# A nanobody against a DUF1653 protein from Luteolibacter luteus

The binder covered a surface of the DUF1653 domain-containing protein from Luteolibacter luteus that was made of a helix, stretches of strand and neighboring loops. It mixed arginines and a glutamate with aromatic and aliphatic side chains. All structures and binding outcomes here were predicted by computation, and none came from an assay.

Target sequence: MADLRGAIRHYRVIRFTYEGRKYEAEPHELGRNPVTGTYEVRTWVRKGPDDDLPGWKTFHYWKMRALDVMPDRFLPRVAKPQTLEFAG

Starting nanobody: QVQLVETGGGLVQAGGSLRLSCVASGGTISNYNMGWFRQAPGKERDFVAGIDGEDGDTYYQDSVKGRFTISRDNAKNTVYLQMNSLKPEDTAVYYCKAGGGYYDSPGSSYSVWGRGTLVTVSS

Computed backbone of the complex, before any changes:
Amino acid sequence: MADLRGAIRHYRVIRFTYEGRKYEAEPHELGRNPVTGTYEVRTWVRKGPDDDLPGWKTFHYWKMRALDVMPDRFLPRVAKPQTLEFAG
Amino acid sequence: QVQLVETGGGLVQAGGSLRLSCVASGGTISNYNMGWFRQAPGKERDFVAGIDGEDGDTYYQDSVKGRFTISRDNAKNTVYLQMNSLKPEDTAVYYCKAGGGYYDSPGSSYSVWGRGTLVTVSS
Repeated sequence: MADLRGAIRHYRVIRFTYEGRKYEAEPHELGRNPVTGTYEVRTWVRKGPDDDLPGWKTFHYWKMRALDVMPDRFLPRVAKPQTLEFAG
Repeated sequence: QVQLVETGGGLVQAGGSLRLSCVASGGTISNYNMGWFRQAPGKERDFVAGIDGEDGDTYYQDSVKGRFTISRDNAKNTVYLQMNSLKPEDTAVYYCKAGGGYYDSPGSSYSVWGRGTLVTVSS
């Protein structure tokens, strides 16, 4: 959690594994879902196996593995609310 | 929940200057990456400048580097945007944003936006 919070705060790109698939993304927000009580990460995914990339995806924090905070920085983007969805 | 109020917008001639203010309440700005975004008519909202509340590092969109300066006053819980050498293409509604904060509460901890302040730059 601390590494992810730092990446969001300092605009660092992250790499991670999610459901066995590798992603590279710009993490923008970490929030707690008020219904489920679980943490979610809003990201702009630069690279991954999904057909609809690059684009916005929301990941369940508890499913993220092998999180690596890259030296690469990004300028923050503005997500349209209707385009946010969970990965997988 | 943090709340943000922008002031300082108005009409200015090209080449002029304006200073925008963003006063925060209900939260401490040093807990966030604070930023300014803008939305021109018919366009998407876009990043302008940001400041890390903890270490004070600043970030700028290329089109405003050297002309705009983001700063803060933690004692006043306020973030500023000094805009110099203004151009007509800087005309937009300017929004303050609090992002990257830590929230342990059951409510949403996504980014918070101000109401916006209009800046019009005439040629």

Numbering runs sequentially along each chain rather than by an antibody scheme. Initially, the nanobody's CDR1 and CDR2 loops met target Arg9, His10, Tyr11 and Arg73, while CDR3 lay along target Glu29 to Gly31. Its framework rested on target Leu75, Pro76 and Val78. Each trial modified the baseline, the best design up to that point, and all substitutions refer to the binder.

## Trial 1: N31T/D57H

N31T/D57H, placed in the baseline, was predicted to shift binding very unfavorably. Asn31 in CDR1 had made a backbone hydrogen bond to target Arg9, and Asp57 in CDR2 had grazed target Arg73. The variant had no reliable pose, so neither substitution could be singled out.

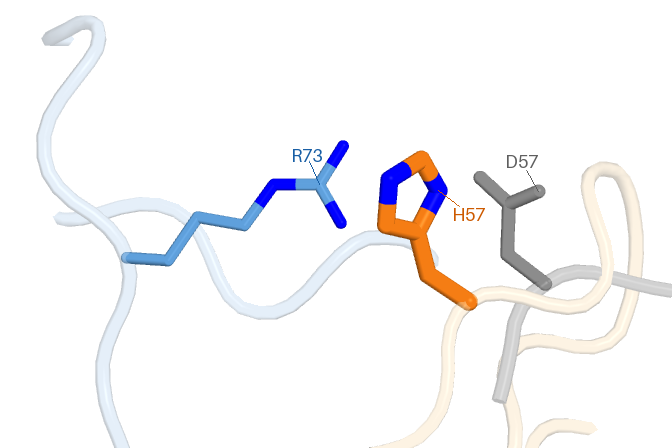
D57H beside target Arg73, with the old side chain gray, the new one orange and target residues blue. The close-ups each come from a single predicted structure, whose polar contacts are dashed; the text follows the consensus of the predictions, so the two can differ.

## Trial 2: D57H/P106F

Compared with the baseline, D57H/P106F was predicted to enhance affinity, and both substitutions were kept. His57 packed against target Arg73, which also gained salt bridges from binder Asp52 and Asp55. In CDR3, Pro106 had brushed target Arg32, whereas Phe106 found no stable partner, and binder Ser109 lost its hydrogen bond to target Leu30. Better enclosure of the arginine may explain the gain, although neither substitution was isolated.

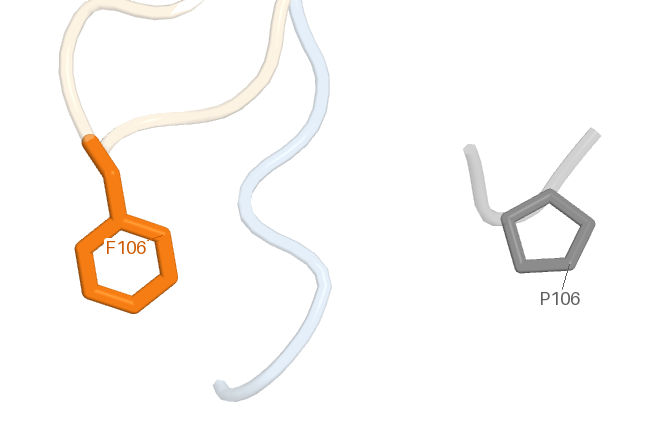
P106F, with the old binder superimposed on the new pose.

## Trial 3: D55F

When D55F was applied, predicted binding fell steeply. Asp55 in CDR2 had formed a salt bridge with target Arg73, and with phenylalanine no dependable pose emerged. A neutral ring probably could not replace that charge pairing.

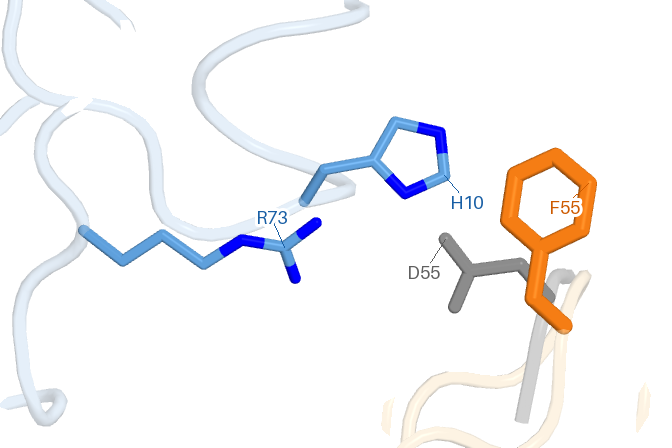
D55F with target His10 and Arg73.

## Trial 4: D55E/G101L

D55E/G101L shifted modelled binding sharply for the worse. Glutamate lengthened the acid that had paired with target Arg73, while leucine replaced a CDR3 glycine with no steady contact. The pose became uncertain, and either change could have been responsible.

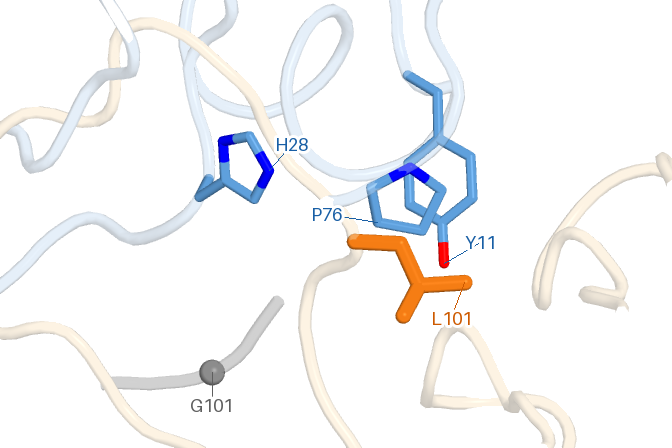
G101L superimposed on the earlier pose, with target Tyr11, His28 and Pro76.

## Trial 5: G101D/D104V

Relative to the baseline, G101D/D104V was expected to reduce affinity greatly. Neither CDR3 residue had touched the target consistently, yet the variant could not be placed with confidence. Lost contacts therefore did not explain the result.

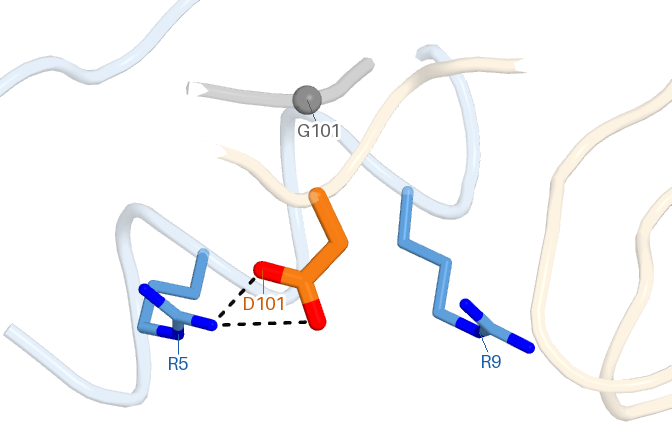
G101D with target Arg5 and Arg9.

## Trial 6: D104Y

With D104Y, predicted binding went down. Asp104 had no lasting target contact, and tyrosine left the pose unresolved. The aspartate may have supported the shape of CDR3.

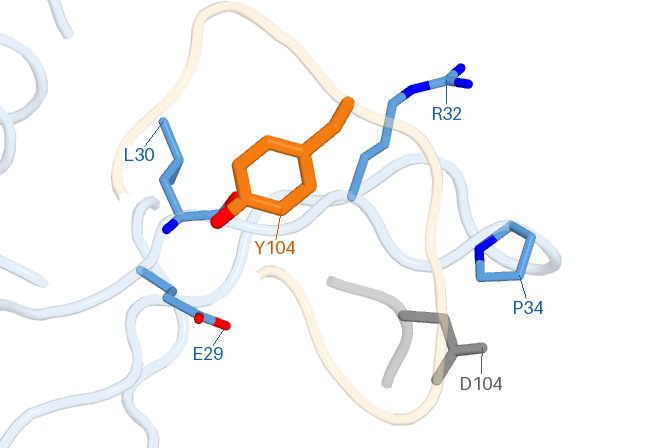
D104Y superimposed on the earlier pose, with target Glu29, Leu30, Arg32 and Pro34.

## Trial 7: Y59R

Placing Y59R in the baseline moved computed binding unfavorably. Tyr59 in CDR2 had packed against target Tyr11, Arg73 and Leu75, hydrogen bonding to Arg73 and the His10 backbone. Arginine kept the Tyr11 and Leu75 packing but lost those bonds and brought positive charge near Arg73. The pose shifted, and repulsion plausibly outweighed a new hydrogen bond from binder Ser108 to the target Arg32 backbone.

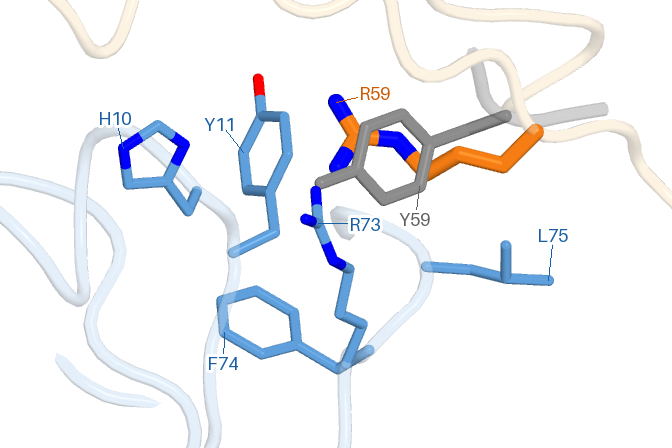
Y59R with target His10, Tyr11, Arg73 and Leu75.

## Trial 8: G101R/Y110K

G101R/Y110K was predicted to leave affinity far below the baseline's. In CDR3, Gly101 had lacked a steady partner and Tyr110 had only skimmed target Glu29. No credible pose remained. Added positive charge may have suited this arginine-rich surface poorly, but the loss of glycine was an equally possible cause.

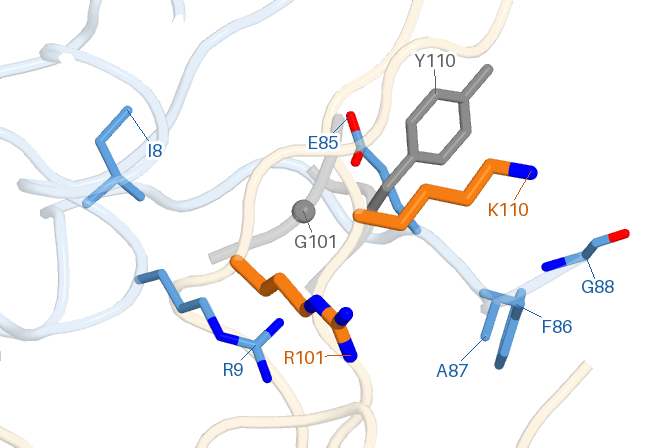
G101R/Y110K with target Ile8, Arg9 and Glu85 to Gly88.

## Trial 9: S109D

When S109D was introduced, modelled binding declined. Ser109 in CDR3 had hydrogen bonded to target Glu29. In a shifted pose, aspartate instead formed a salt bridge with target Arg5, packed against target Leu30 and bonded to its backbone. These contacts did not explain the decline, though an acid may have been unwelcome near Glu29.

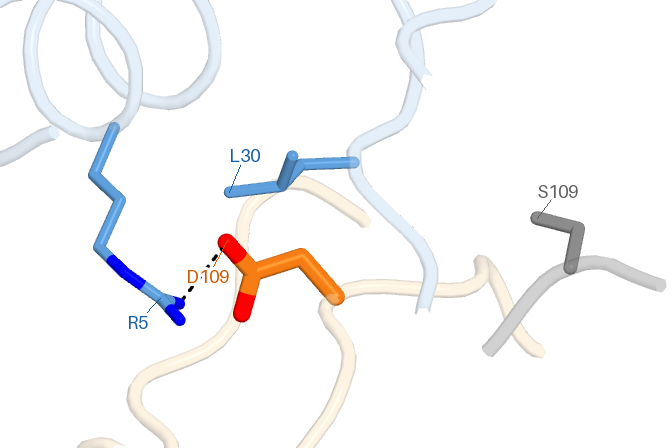
S109D with target Arg5 and Leu30, the old binder superimposed on the new pose.

## Trial 10: Y103F/S108Y

Y103F/S108Y left predicted binding about where it was, and the baseline stood. In CDR3, Tyr103 had grazed target Leu30, while Phe103 packed against it and target Arg5. Ser108 had no steady partner, while Tyr108 lay against target Gly31 and Arg32 and hydrogen bonded to the latter's backbone. The extra contact brought no evident benefit.

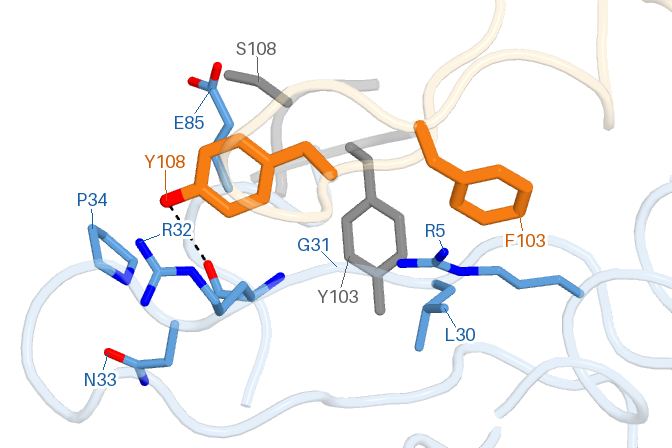
Y103F/S108Y with target Arg5 and Leu30 to Pro34, the old binder superimposed on the new pose.

## Trial 11: Y59G/S108R

Against the baseline, Y59G/S108R was predicted to weaken affinity severely. Glycine removed the ring that had met target Tyr11, Arg73 and Leu75, and arginine added charge at a previously unengaged CDR3 position. No reliable pose resulted. A looser CDR2 backbone or electrostatic repulsion could have been the cause.

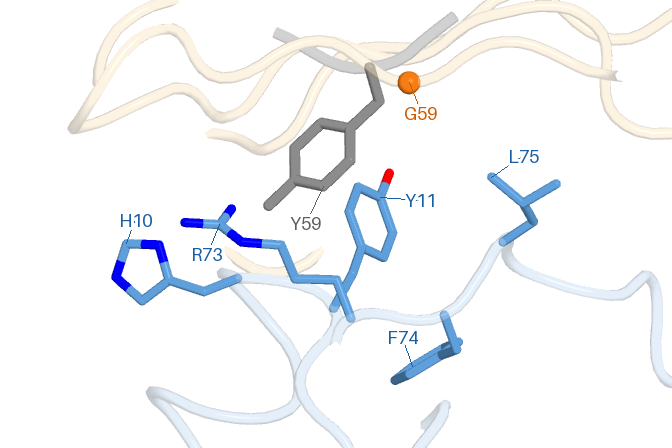
Y59G with target His10, Tyr11, Arg73 and Leu75.

## Trial 12: G101S

When G101S was applied alone, computed binding dropped. Gly101 had made no steady contact, yet even serine left the pose uncertain. Since every variant replacing this glycine had fared worse, CDR3 probably needed its compactness or backbone freedom.

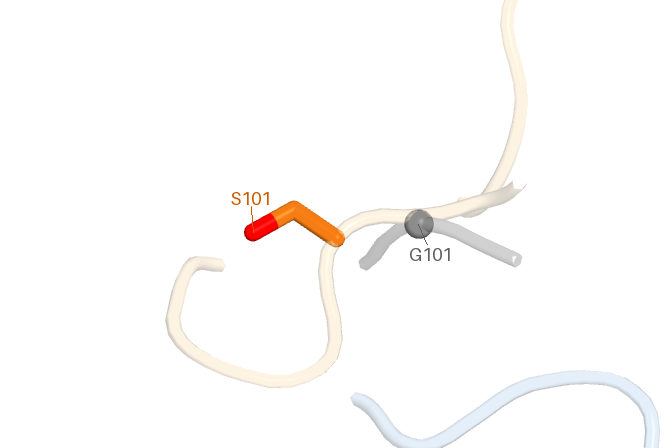
G101S in the binder's CDR3.

## Trial 13: Y102Q

Y102Q shifted predicted binding favorably and joined the baseline. Tyr102 in CDR3 had lightly touched target Leu30, and glutamine made no stable contact. However, the backbones of binder Phe106 and Gly107 gained hydrogen bonds to target Tyr39 and Arg5, respectively, and binder Ser108 packed against target Gly31. Removing the ring may have let the loop settle differently.

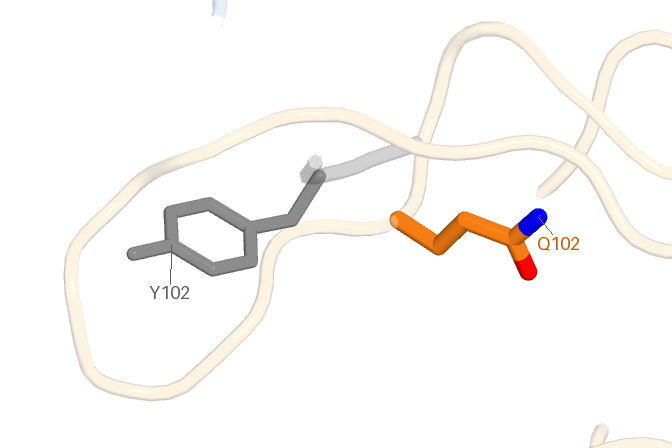
Y102Q, with the old binder superimposed on the new pose.

## Trial 14: N31T/S111H

Compared with the baseline, N31T/S111H was expected to raise affinity, and the pair was retained. Thr31, like the asparagine before it, only brushed target Arg9. In CDR3, Ser111 had grazed target Glu29, whereas histidine packed against it and formed a hydrogen bond, as suits a donor beside a carboxylate.

Elsewhere, binder Glu54 gained a salt bridge with target Arg9, Tyr103 packed against target Leu30, and the Phe106 backbone bonded to target Arg32. The contacts gained in trial 13 disappeared. His111 was the likelier contributor, but it was never tested alone.

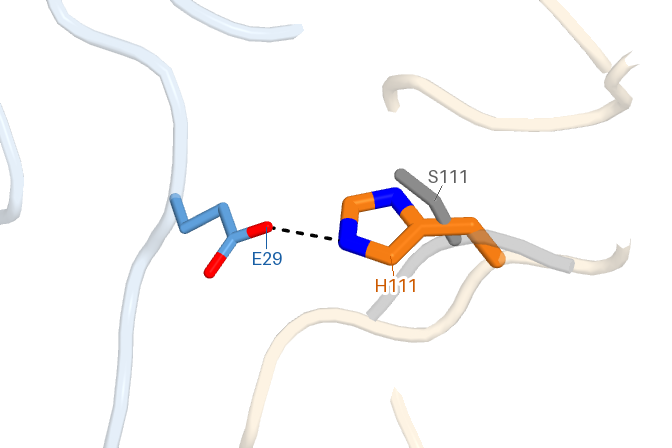
S111H with target Glu29.

## Trial 15: Y59T/F106L

With Y59T/F106L, predicted binding decreased. Thr59 gave up the tyrosine's hydrogen bonds and packing for a faint contact with target Leu75. Phe106 had by now covered target Arg32, Asn33 and Pro34, but leucine merely skimmed target Arg32 and Tyr39. The salt bridge from binder Glu54 to target Arg9 also vanished. Either substitution could have caused the loss.

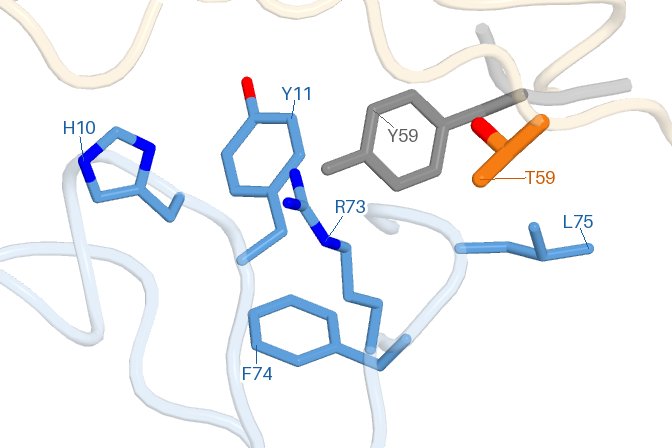
Y59T with target His10, Tyr11, Arg73 and Leu75.

## Trial 16: N33K

In the baseline, N33K shifted modelled binding strongly downward. Binder Asn33 in CDR1 had hydrogen bonded to the target Arg9 backbone and packed against target Tyr11. Lysine gave no trustworthy pose, probably being too long for that bond and poorly matched to the nearby arginine.

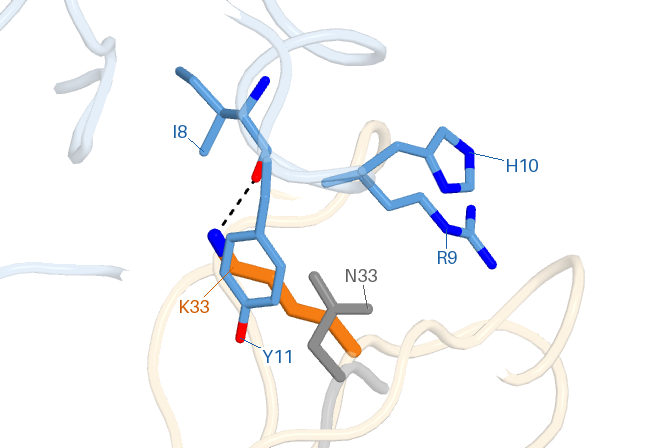
N33K with target Ile8, Arg9, His10 and Tyr11.

## Trial 17: G53Y

Relative to the baseline, G53Y was predicted to reduce affinity drastically. Gly53 in CDR2 had just reached target Arg9, and tyrosine left no convincing pose. The ring may have crowded the target helix or distorted the loop carrying binder Asp52, Glu54 and Asp55.

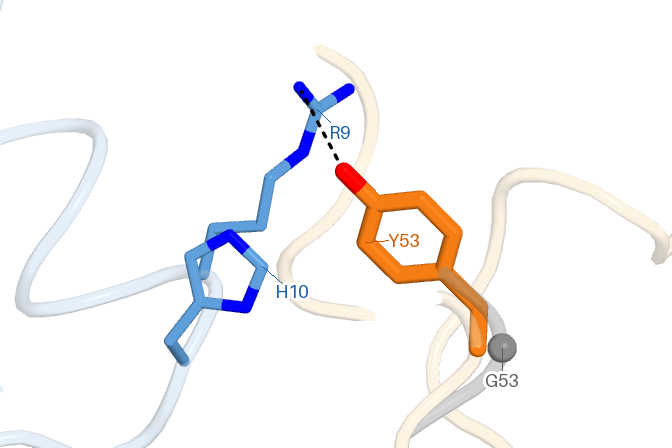
G53Y with target Arg9 and His10.

## Trial 18: Y32F/Y59A

When Y32F/Y59A was applied, predicted binding went up, and both substitutions were kept. Binder Phe32 in CDR1 grazed target Arg9, as tyrosine had. Ala59 gave up the contacts with target His10, Tyr11 and Arg73, barely reaching Leu75. The contacts did not explain the gain, and neither substitution could be credited alone. Tyr59 was nevertheless dispensable here, which suggested that earlier losses at this position reflected the particular replacement or its companion substitution.

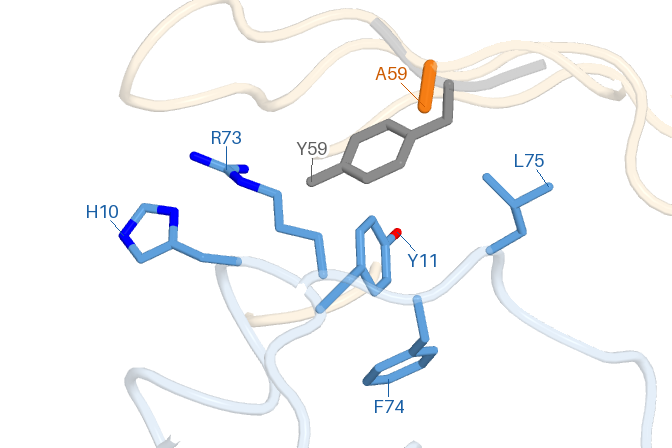
Y59A with target His10, Tyr11, Arg73 and Leu75.

## What the target favored

The best design carried N31T/Y32F/D57H/Y59A/Y102Q/P106F/S111H. It was predicted to bind far better than the starting nanobody, with a confidently modelled interface.

Final nanobody: QVQLVETGGGLVQAGGSLRLSCVASGGTISTFNMGWFRQAPGKERDFVAGIDGEDGHTAYQDSVKGRFTISRDNAKNTVYLQMNSLKPEDTAVYYCKAGGGQYDSFGSSYHVWGRGTLVTVSS

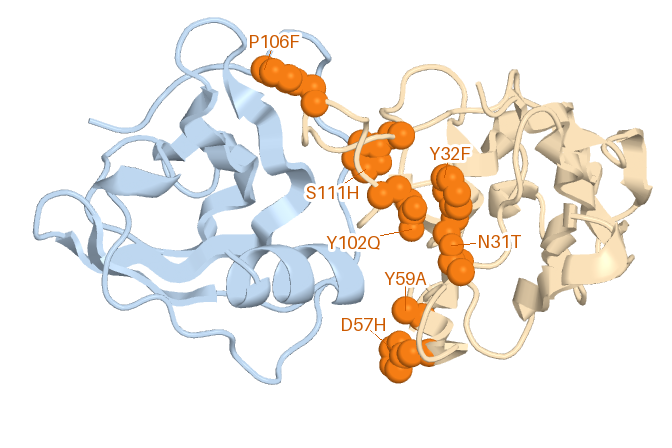
The final complex, with the target pale blue, the binder pale orange and side chains that differ from the start as orange spheres.

The predictions favored an acidic CDR2 facing the target's basic residues. Binder Asp52 and Asp55 paired with target Arg73, with His57 packed alongside, while binder Glu54 engaged target Arg9 and His10. In CDR1, the Thr31 backbone bonded to target Arg9, and the short amide of Asn33 reached that residue's backbone beside target Tyr11.

In CDR3, the favored arrangement placed aromatic Tyr103 against target Arg5 and Leu30, and Phe106 across target Arg32 to Pro34. Small polar Ser108 and Ser109 bonded to the target backbone, and His111 lay against target Glu29. Framework Phe37, Arg45, Phe47 and Trp113 supplied packing over target Leu75, Pro76 and Val78, although none was varied.

The predictions argued against adding lysine or arginine near the target's arginines, placing an acid at binder position 109, or putting bulky rings at positions 53, 55 and 104. They favored keeping Gly101 and using glutamine at 102, although neither held a steady contact. On this surface, charge complementarity and, apparently, loop shape were better guides to predicted affinity than added contact alone.